# Shaping a minibinder for a Gongylonema pulchrum TPR protein

The starting design is a 67-residue minibinder that lays its first and third helices against a TPR_REGION domain-containing protein from Gongylonema pulchrum. All structures here are computed, and every effect on binding is inferred from those models rather than measured.

Target sequence: MKAEAVGLTVQCYHSLAACIVNGQNRTESDFLRAVDYCDKVLSYEPGNGKVLLLKVSALRKANRLENAVAFLRKYDDNSLKANLKAIGAPLVSCLEK

Starting binder: SEKKEIKKLAKKIGKDMVYDAAKNYGIPEIIDVDSLSNKELFKGMMKLGEYDPELKRLFKKLYKMIQ

Structure prediction before any mutation:
Amino acid sequence: MKAEAVGLTVQCYHSLAACIVNGQNRTESDFLRAVDYCDKVLSYEPGNGKVLLLKVSALRKANRLENAVAFLRKYDDNSLKANLKAIGAPLVSCLEK
Amino acid sequence: SEKKEIKKLAKKIGKDMVYDAAKNYGIPEIIDVDSLSNKELFKGMMKLGEYDPELKRLFKKLYKMIQ
């Protein structure tokens, strides 16, 4: 796949994930679909911090807190952890255990 | 071919974007996007893009790849 096409693909999946996570009228099934979109972006850009945060938000909104915690424990990144404070105390509490 | 694979992927992504934008904005025509012609898909993209300028920009690029 040409680099331009890959770049557009990544931008589209990023936008799709953001659309769901920040949207209204959304269900658990939708947030799981957003996780899939995030994973597609991360397959091309593993260090994309914005998409890492989107995936955590999607997992939390899909009521998959344990999966969000497990995902975050893979990343020893103080910048990412600092950004997670805005997501909420329950997630932060789980990470500390 | 790679070009044919890119067109298939672009159309798949475009359908996903129409579906999720329509659902996000509460637009009643959450239709089976797989039944849409390329022309119908583009019209849907442009209408939904009025709600989200970033999605509109991406829809235009995707449509060029679908052609």
């Amino acid at each position: 796949m040409k680099a331009e096409a890959v770049g557009l693909t990544v931008q589209c999946y990023h936008s799709l994930a953001a659309c769901i996570v920040n949207g209204q009228n959304r269900t658990e099934s939708d947030f799981l679909r957003a996780v899939d979109y995030c994973d597609k972006v991360l397959s091309y850009e593993p260090g994309n911090g914005k998409v890492l945060l989107l995936k955590v938000s999607a997992l939390r909104k899909a009521n998959r807190l344990e999966n969000a915690v497990a995902f975050l424990r893979k990343y020893d990144d103080n910048s990412l952890k600092a950004n997670l404070k805005a997501i909420g105390a329950p997630l932060v509490s789980c990470l500390e255990k | 071919s790679e070009k044919k694979e890119i067109k298939k992927l672009a159309k798949k992504i475009g359908k996903d974007m129409v579906y999720d934008a329509a659902k996000n904005y509460g637009i009643p025509e959450i239709i089976d996007v797989d039944s849409l012609s390329n022309k119908e898909l583009f019209k849907g993209m442009m209408k939904l893009g009025e709600y989200d300028p970033e999605l509109k920009r991406l829809f235009k690029k995707l449509y060029k790849m679908i052609q």

On binder helix 1, I13 and M17 cover a patch formed by the target's T9, C12, Y13 and L16. Farther along, binder D20 forms salt bridges with target R26 and R33, and binder N24 reaches a target loop. Helix 3 rests L58, K61, L62 and M65 on the surface around target L8 and C12.

Each candidate carries replacements in the binder and is compared with the parent sequence, the best design up to that point.

## 1. N24H

What does N24H do on helix 1? Predicted affinity stays about the same. The asparagine packs against target C19 and hydrogen-bonds to the backbone of target Q24, whereas histidine bonds to target R26. One polar attachment seems to stand in for another, and the parent sequence is kept.

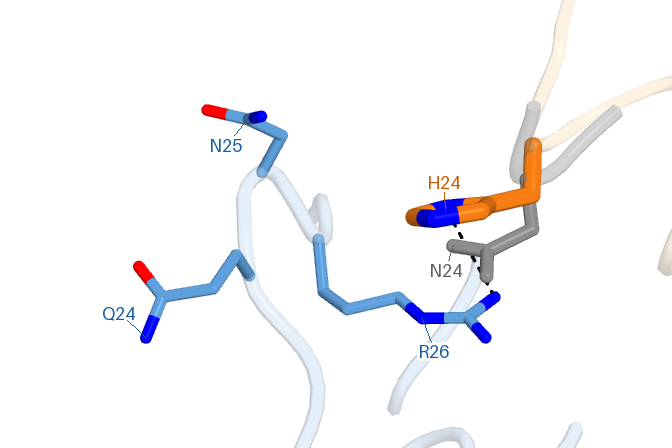
N24H near target Q24, N25 and R26, with the old binder laid onto the new pose, the old side chain gray, the new one orange and target residues blue. These views use one predicted model apiece and draw its polar contacts as dashes; the description keeps to bonds found in a majority of the models.

## 2. L55Q

How does helix 3 take the polar replacement L55Q? Predicted affinity increases. Leucine only grazes target S15, and glutamine is similarly peripheral, brushing S15 and C19. Elsewhere, binder K23 gains a backbone hydrogen bond with target N25, while binder N24 stops packing on C19. These small shifts do not clearly explain the gain. L55Q enters the parent sequence.

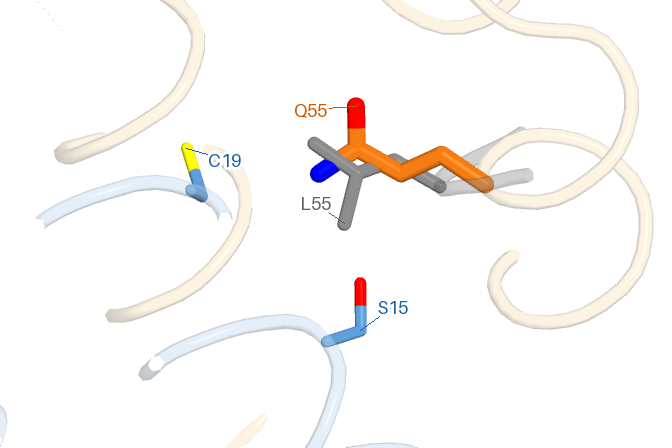
L55Q beside target S15 and C19.

## 3. M17G and L58F

What if M17G removes a side chain on helix 1 while L58F enlarges one on helix 3? Predicted affinity decreases sharply, and no reliable binding arrangement emerges. In the parent sequence, M17 covers target C12 and L16, and L58 meets target Q11 and C12. Lost packing, a weakened helix or crowding could each contribute, but this candidate cannot separate them.

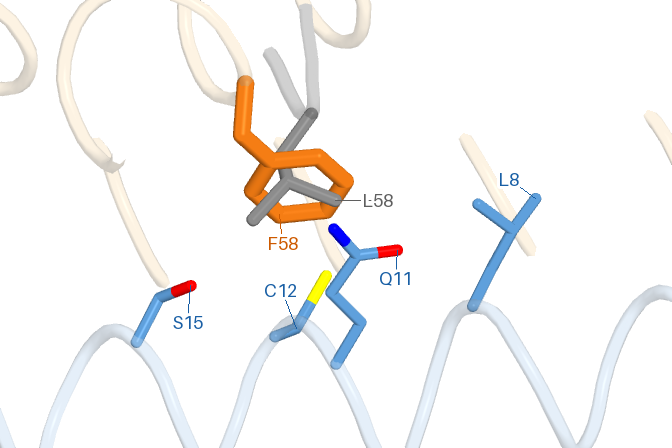
L58F with target L8, Q11, C12 and S15.

## 4. L9A and L62V

How do the smaller side chains of L9A and L62V fare? There is little change in predicted affinity. Binder L9 only skims target M1, T9 and Y13, so alanine has little to lose. At binder position 62, valine keeps the contact with target L8 but gives up C12. The trimming appears tolerable, though it is not carried forward.

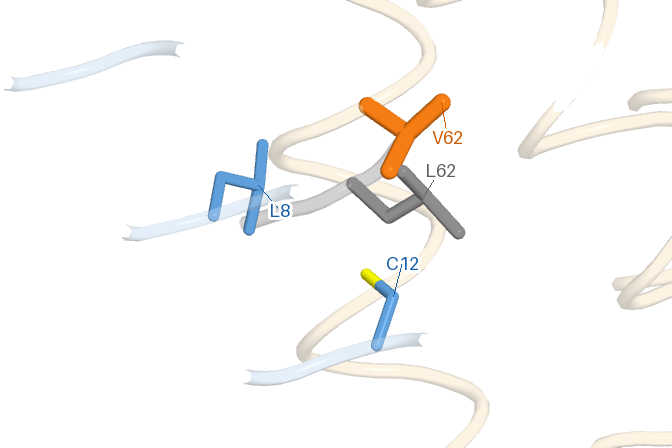
L62V next to target L8 and C12.

## 5. M17I and L62Y

Suppose M17I is paired with L62Y? A large decrease in predicted affinity follows, with the binder's placement left uncertain. Both original residues touch target C12. Branched isoleucine may not follow methionine's path to target L16, and tyrosine may be too bulky beside target L8. Either could be responsible.

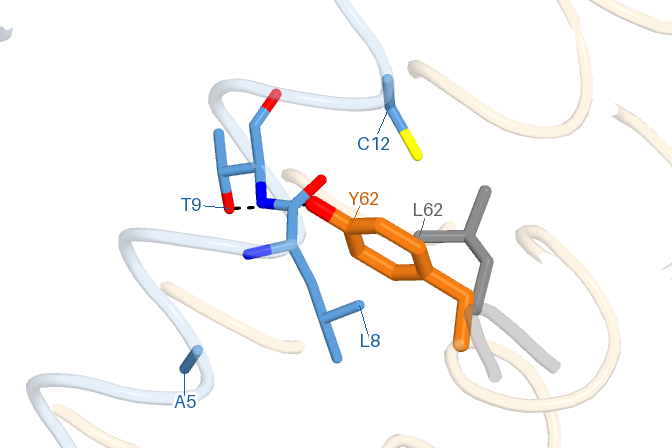
L62Y among target A5, L8, T9 and C12.

## 6. N24L

What comes of N24L, which keeps roughly the size but removes the polarity? Predicted affinity decreases. In the current parent sequence, N24 hydrogen-bonds to target R26 and the backbone of target C19 and Q24, and packs against target G23. Leucine instead leans on target I20 and R26. That packing apparently does not repay the lost hydrogen bonds.

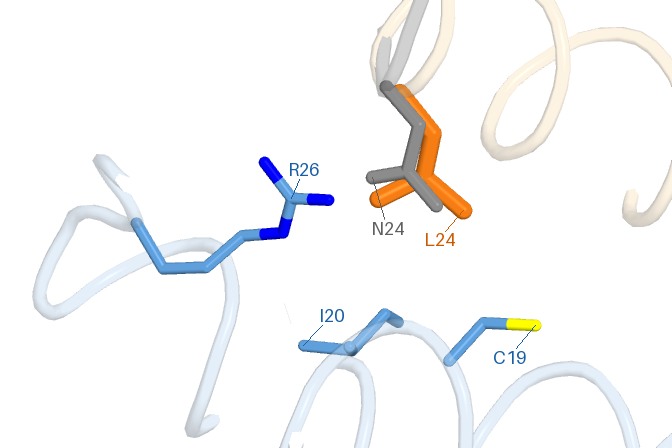
N24L near target C19, I20 and R26, with the old binder laid onto the new pose.

## 7. M17A

And M17A on its own? This candidate's predicted affinity decreases. Methionine lies across target C12 and L16, while alanine scarcely reaches L16. Alanine suits helices well, so the likely cost is the hydrophobic surface left uncovered.

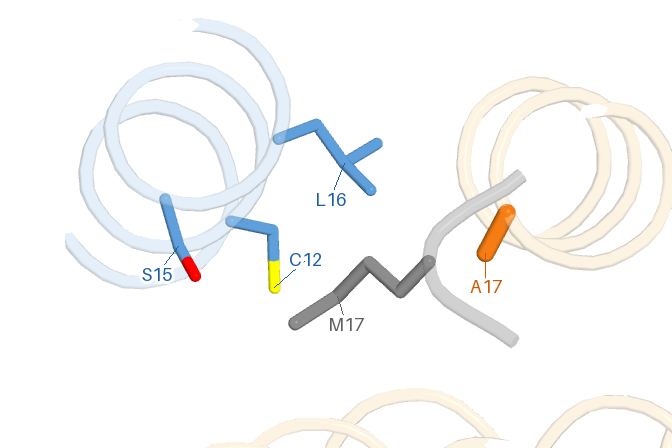
M17A facing target C12, S15 and L16.

## 8. N24A

Where does N24A leave the design? Predicted affinity decreases steeply. Alanine forms none of asparagine's side-chain hydrogen bonds and makes only faint contact with target C19 and R26. The series suggests an order: polar asparagine or histidine can attach to the loop, leucine partly compensates by packing, and alanine does neither.

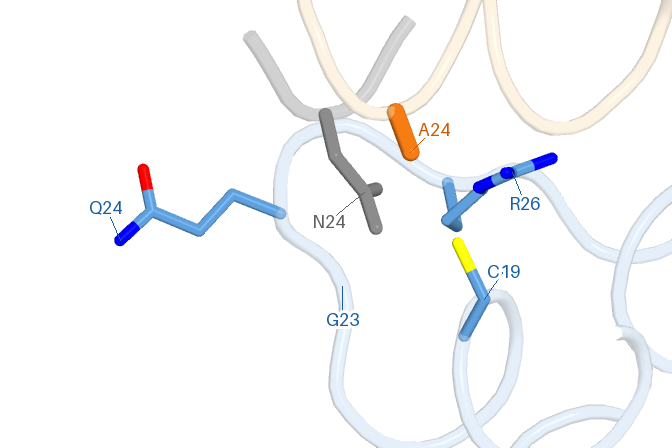
N24A with target C19, G23, Q24 and R26.

## 9. M17F and K23Q

What happens with M17F and K23Q together on helix 1? The result is a large decrease in predicted affinity. Phenylalanine still covers target C12 and L16, and adds S15. Glutamine, however, loses lysine's salt bridge with target D30 and most of its contact with target R26. The missing charge is a plausible cause, although the ring may also fit poorly.

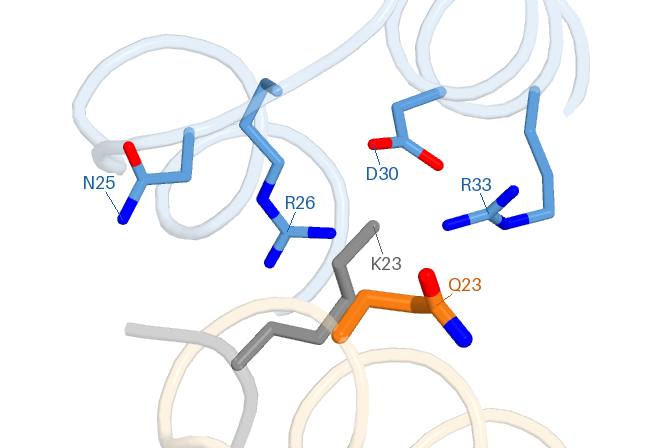
K23Q near target N25, R26, D30 and R33.

## 10. L9Y and I13H

How does helix 1 respond to the rings of L9Y and I13H? Predicted affinity decreases greatly, and the complex cannot be modelled with confidence. Binder L9 is marginal, but binder I13 nestles against target T9, C12 and Y13. Polar histidine may suit that patch badly, though a contribution from the tyrosine cannot be excluded.

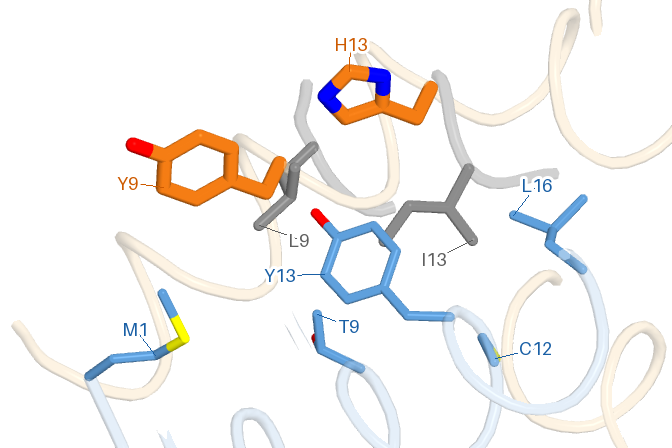
I13H and L9Y near target M1, T9, C12, Y13 and L16, with the variant laid onto the earlier design's pose.

## 11. L62R

What does a charge on helix 3, from L62R, bring? It brings a sharp decrease in predicted affinity and no dependable pose. Leucine sits against target L8 and C12, neither of which can balance arginine's charge. Since valine was tolerated alongside L9A, this position probably needs something compact and nonpolar.

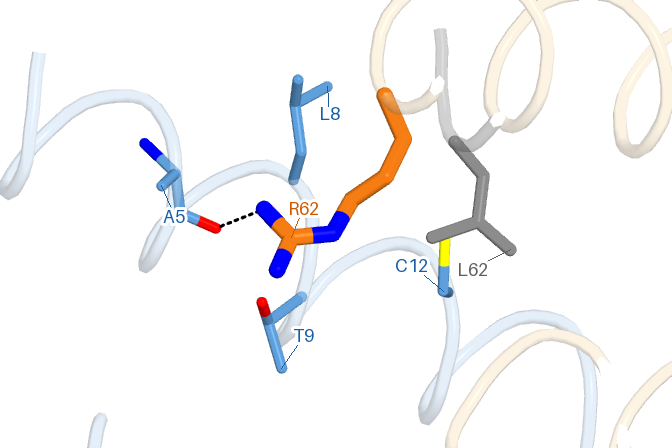
L62R among target A5, L8, T9 and C12.

## 12. L58F

What about L58F without a second replacement? Predicted affinity decreases by a wide margin. The ring adds target L8 and S15 to leucine's contacts with Q11 and C12, but the binder shifts. Binder I13 loses its packing on target T9 and Y13, and binder D16 leaves target L16. Extra bulk on helix 3 seems to dislodge helix 1. This replacement could by itself account for much of the loss seen when it accompanied M17G.

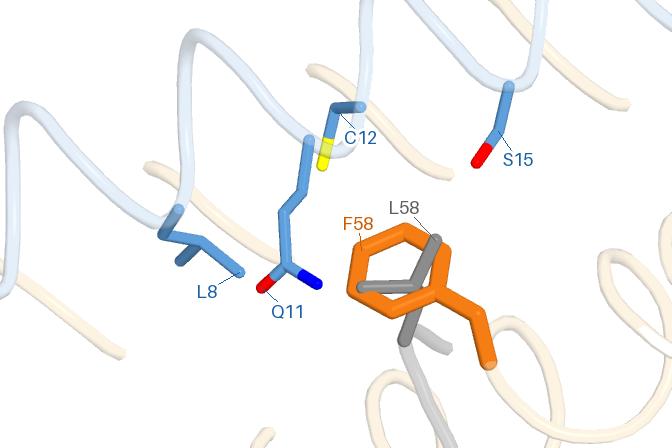
L58F against target L8, Q11, C12 and S15.

## 13. K23F and R57V

Suppose K23F and R57V each exchange a positive charge for a hydrophobic group? Predicted affinity again decreases heavily. Phenylalanine loses the salt bridge with target D30 and only brushes R26, while valine gives up arginine's hydrogen bond to target Q11. Binder N24 also loses part of its hold on the loop. The pair does not reveal which replacement matters more.

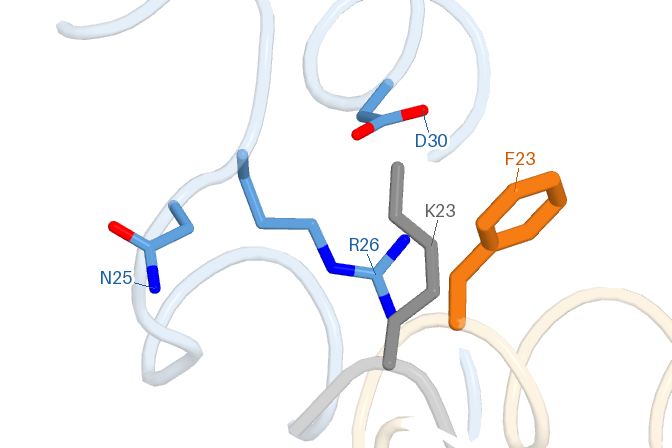
K23F near target N25, R26 and D30.

## 14. R57S

What does R57S do on helix 3? Predicted affinity holds roughly steady, and the parent sequence stands. Serine has no lasting target contact, so the bond to Q11 disappears, while binder Q55 gains one to target S15. Arginine therefore looks dispensable. That casts suspicion on K23F in the previous candidate, although serine and valine need not behave alike.

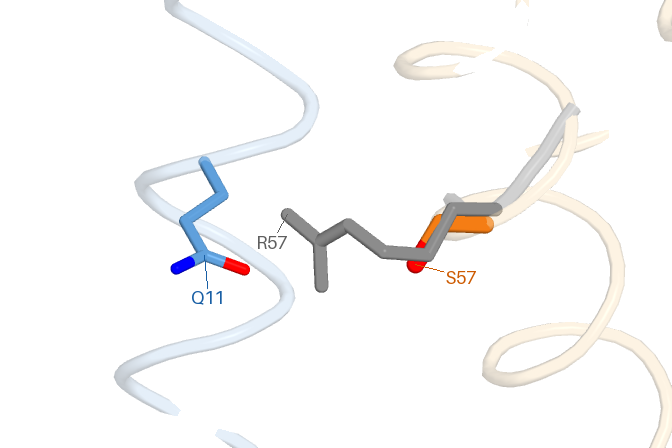
R57S beside target Q11.

## 15. D20E

What follows when D20E lengthens an acidic side chain on helix 1? Predicted affinity increases. Glutamate keeps the salt bridges with target R26 and R33 and the packing on target L16 and I20. Unlike aspartate, it is not close to the negative charge of target D30. The added reach probably relieves repulsion, even though binder K23 now lies near the positive R33. D20E joins the parent sequence.

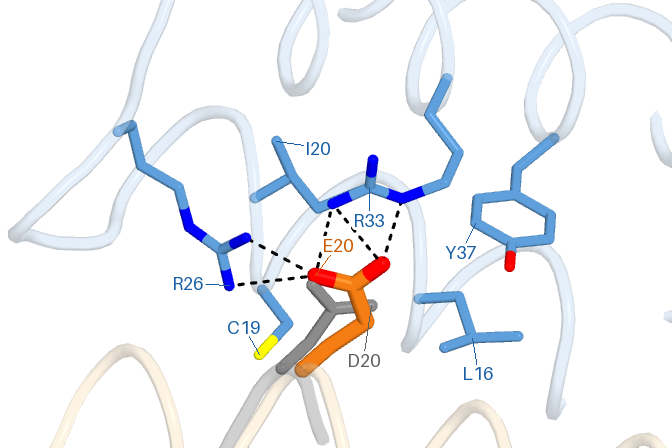
D20E among target L16, C19, I20, R26, R33 and Y37.

## 16. A10F and M65Y

How do A10F on helix 1 and M65Y on helix 3 fare together? With this pair, predicted affinity increases. Alanine has no steady target contact, whereas phenylalanine reaches target A5 and L8. Tyrosine keeps methionine's contact with L8, gives up A5 and hydrogen-bonds to target E4. These gains appear to outweigh lost packing between binder I13 and target T9, and between binder L62 and target C12. Neither replacement can be credited alone, and both are kept.

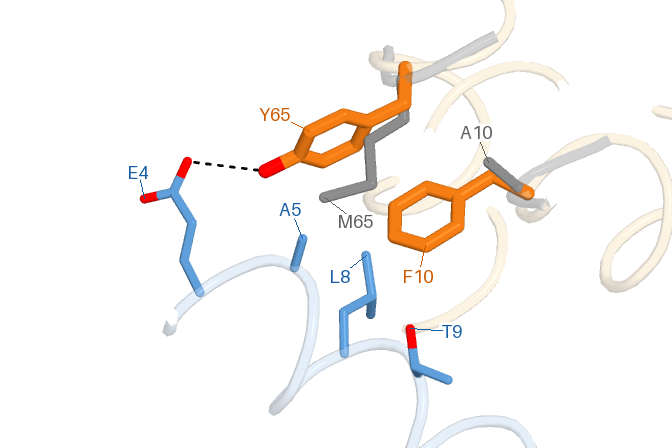
M65Y and A10F near target E4, A5, L8 and T9.

## The resulting design

The best design combines A10F, D20E, L55Q and M65Y. Its predicted affinity is far higher than that of the start, and its interface is modelled with confidence.

Final binder: SEKKEIKKLFKKIGKDMVYEAAKNYGIPEIIDVDSLSNKELFKGMMKLGEYDPEQKRLFKKLYKYIQ

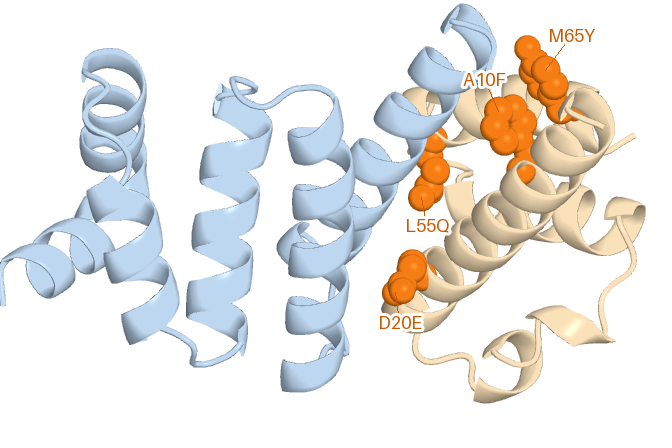
The whole final complex, with the target pale blue, the binder pale orange and side chains that differ from the start as orange spheres.

## What the target wants

The predictions favor nonpolar side chains of suitable size over target L8, C12, Y13 and L16. In the binder, that means isoleucine at 13, methionine at 17, leucine at 58 and leucine or perhaps valine at 62. There appears to be room for aromatic rings near target A5 and L8, supplied together by binder F10 and Y65, with the tyrosine's hydroxyl available to target E4.

Around the target's loop, the predictions favor polar and charged partners. Binder E20 pairs with R26 and R33, and binder N24 hydrogen-bonds to the loop. Binder K23 pairs with D30 and is probably worth keeping, although it was only replaced alongside other changes. Glutamine is favored at binder position 55 for unclear reasons, while 57 tolerates serine.

The clearest things to avoid in the binder, by these predictions, are shrinking position 17, putting a bulky ring at 58 or arginine at 62, and making 24 nonpolar.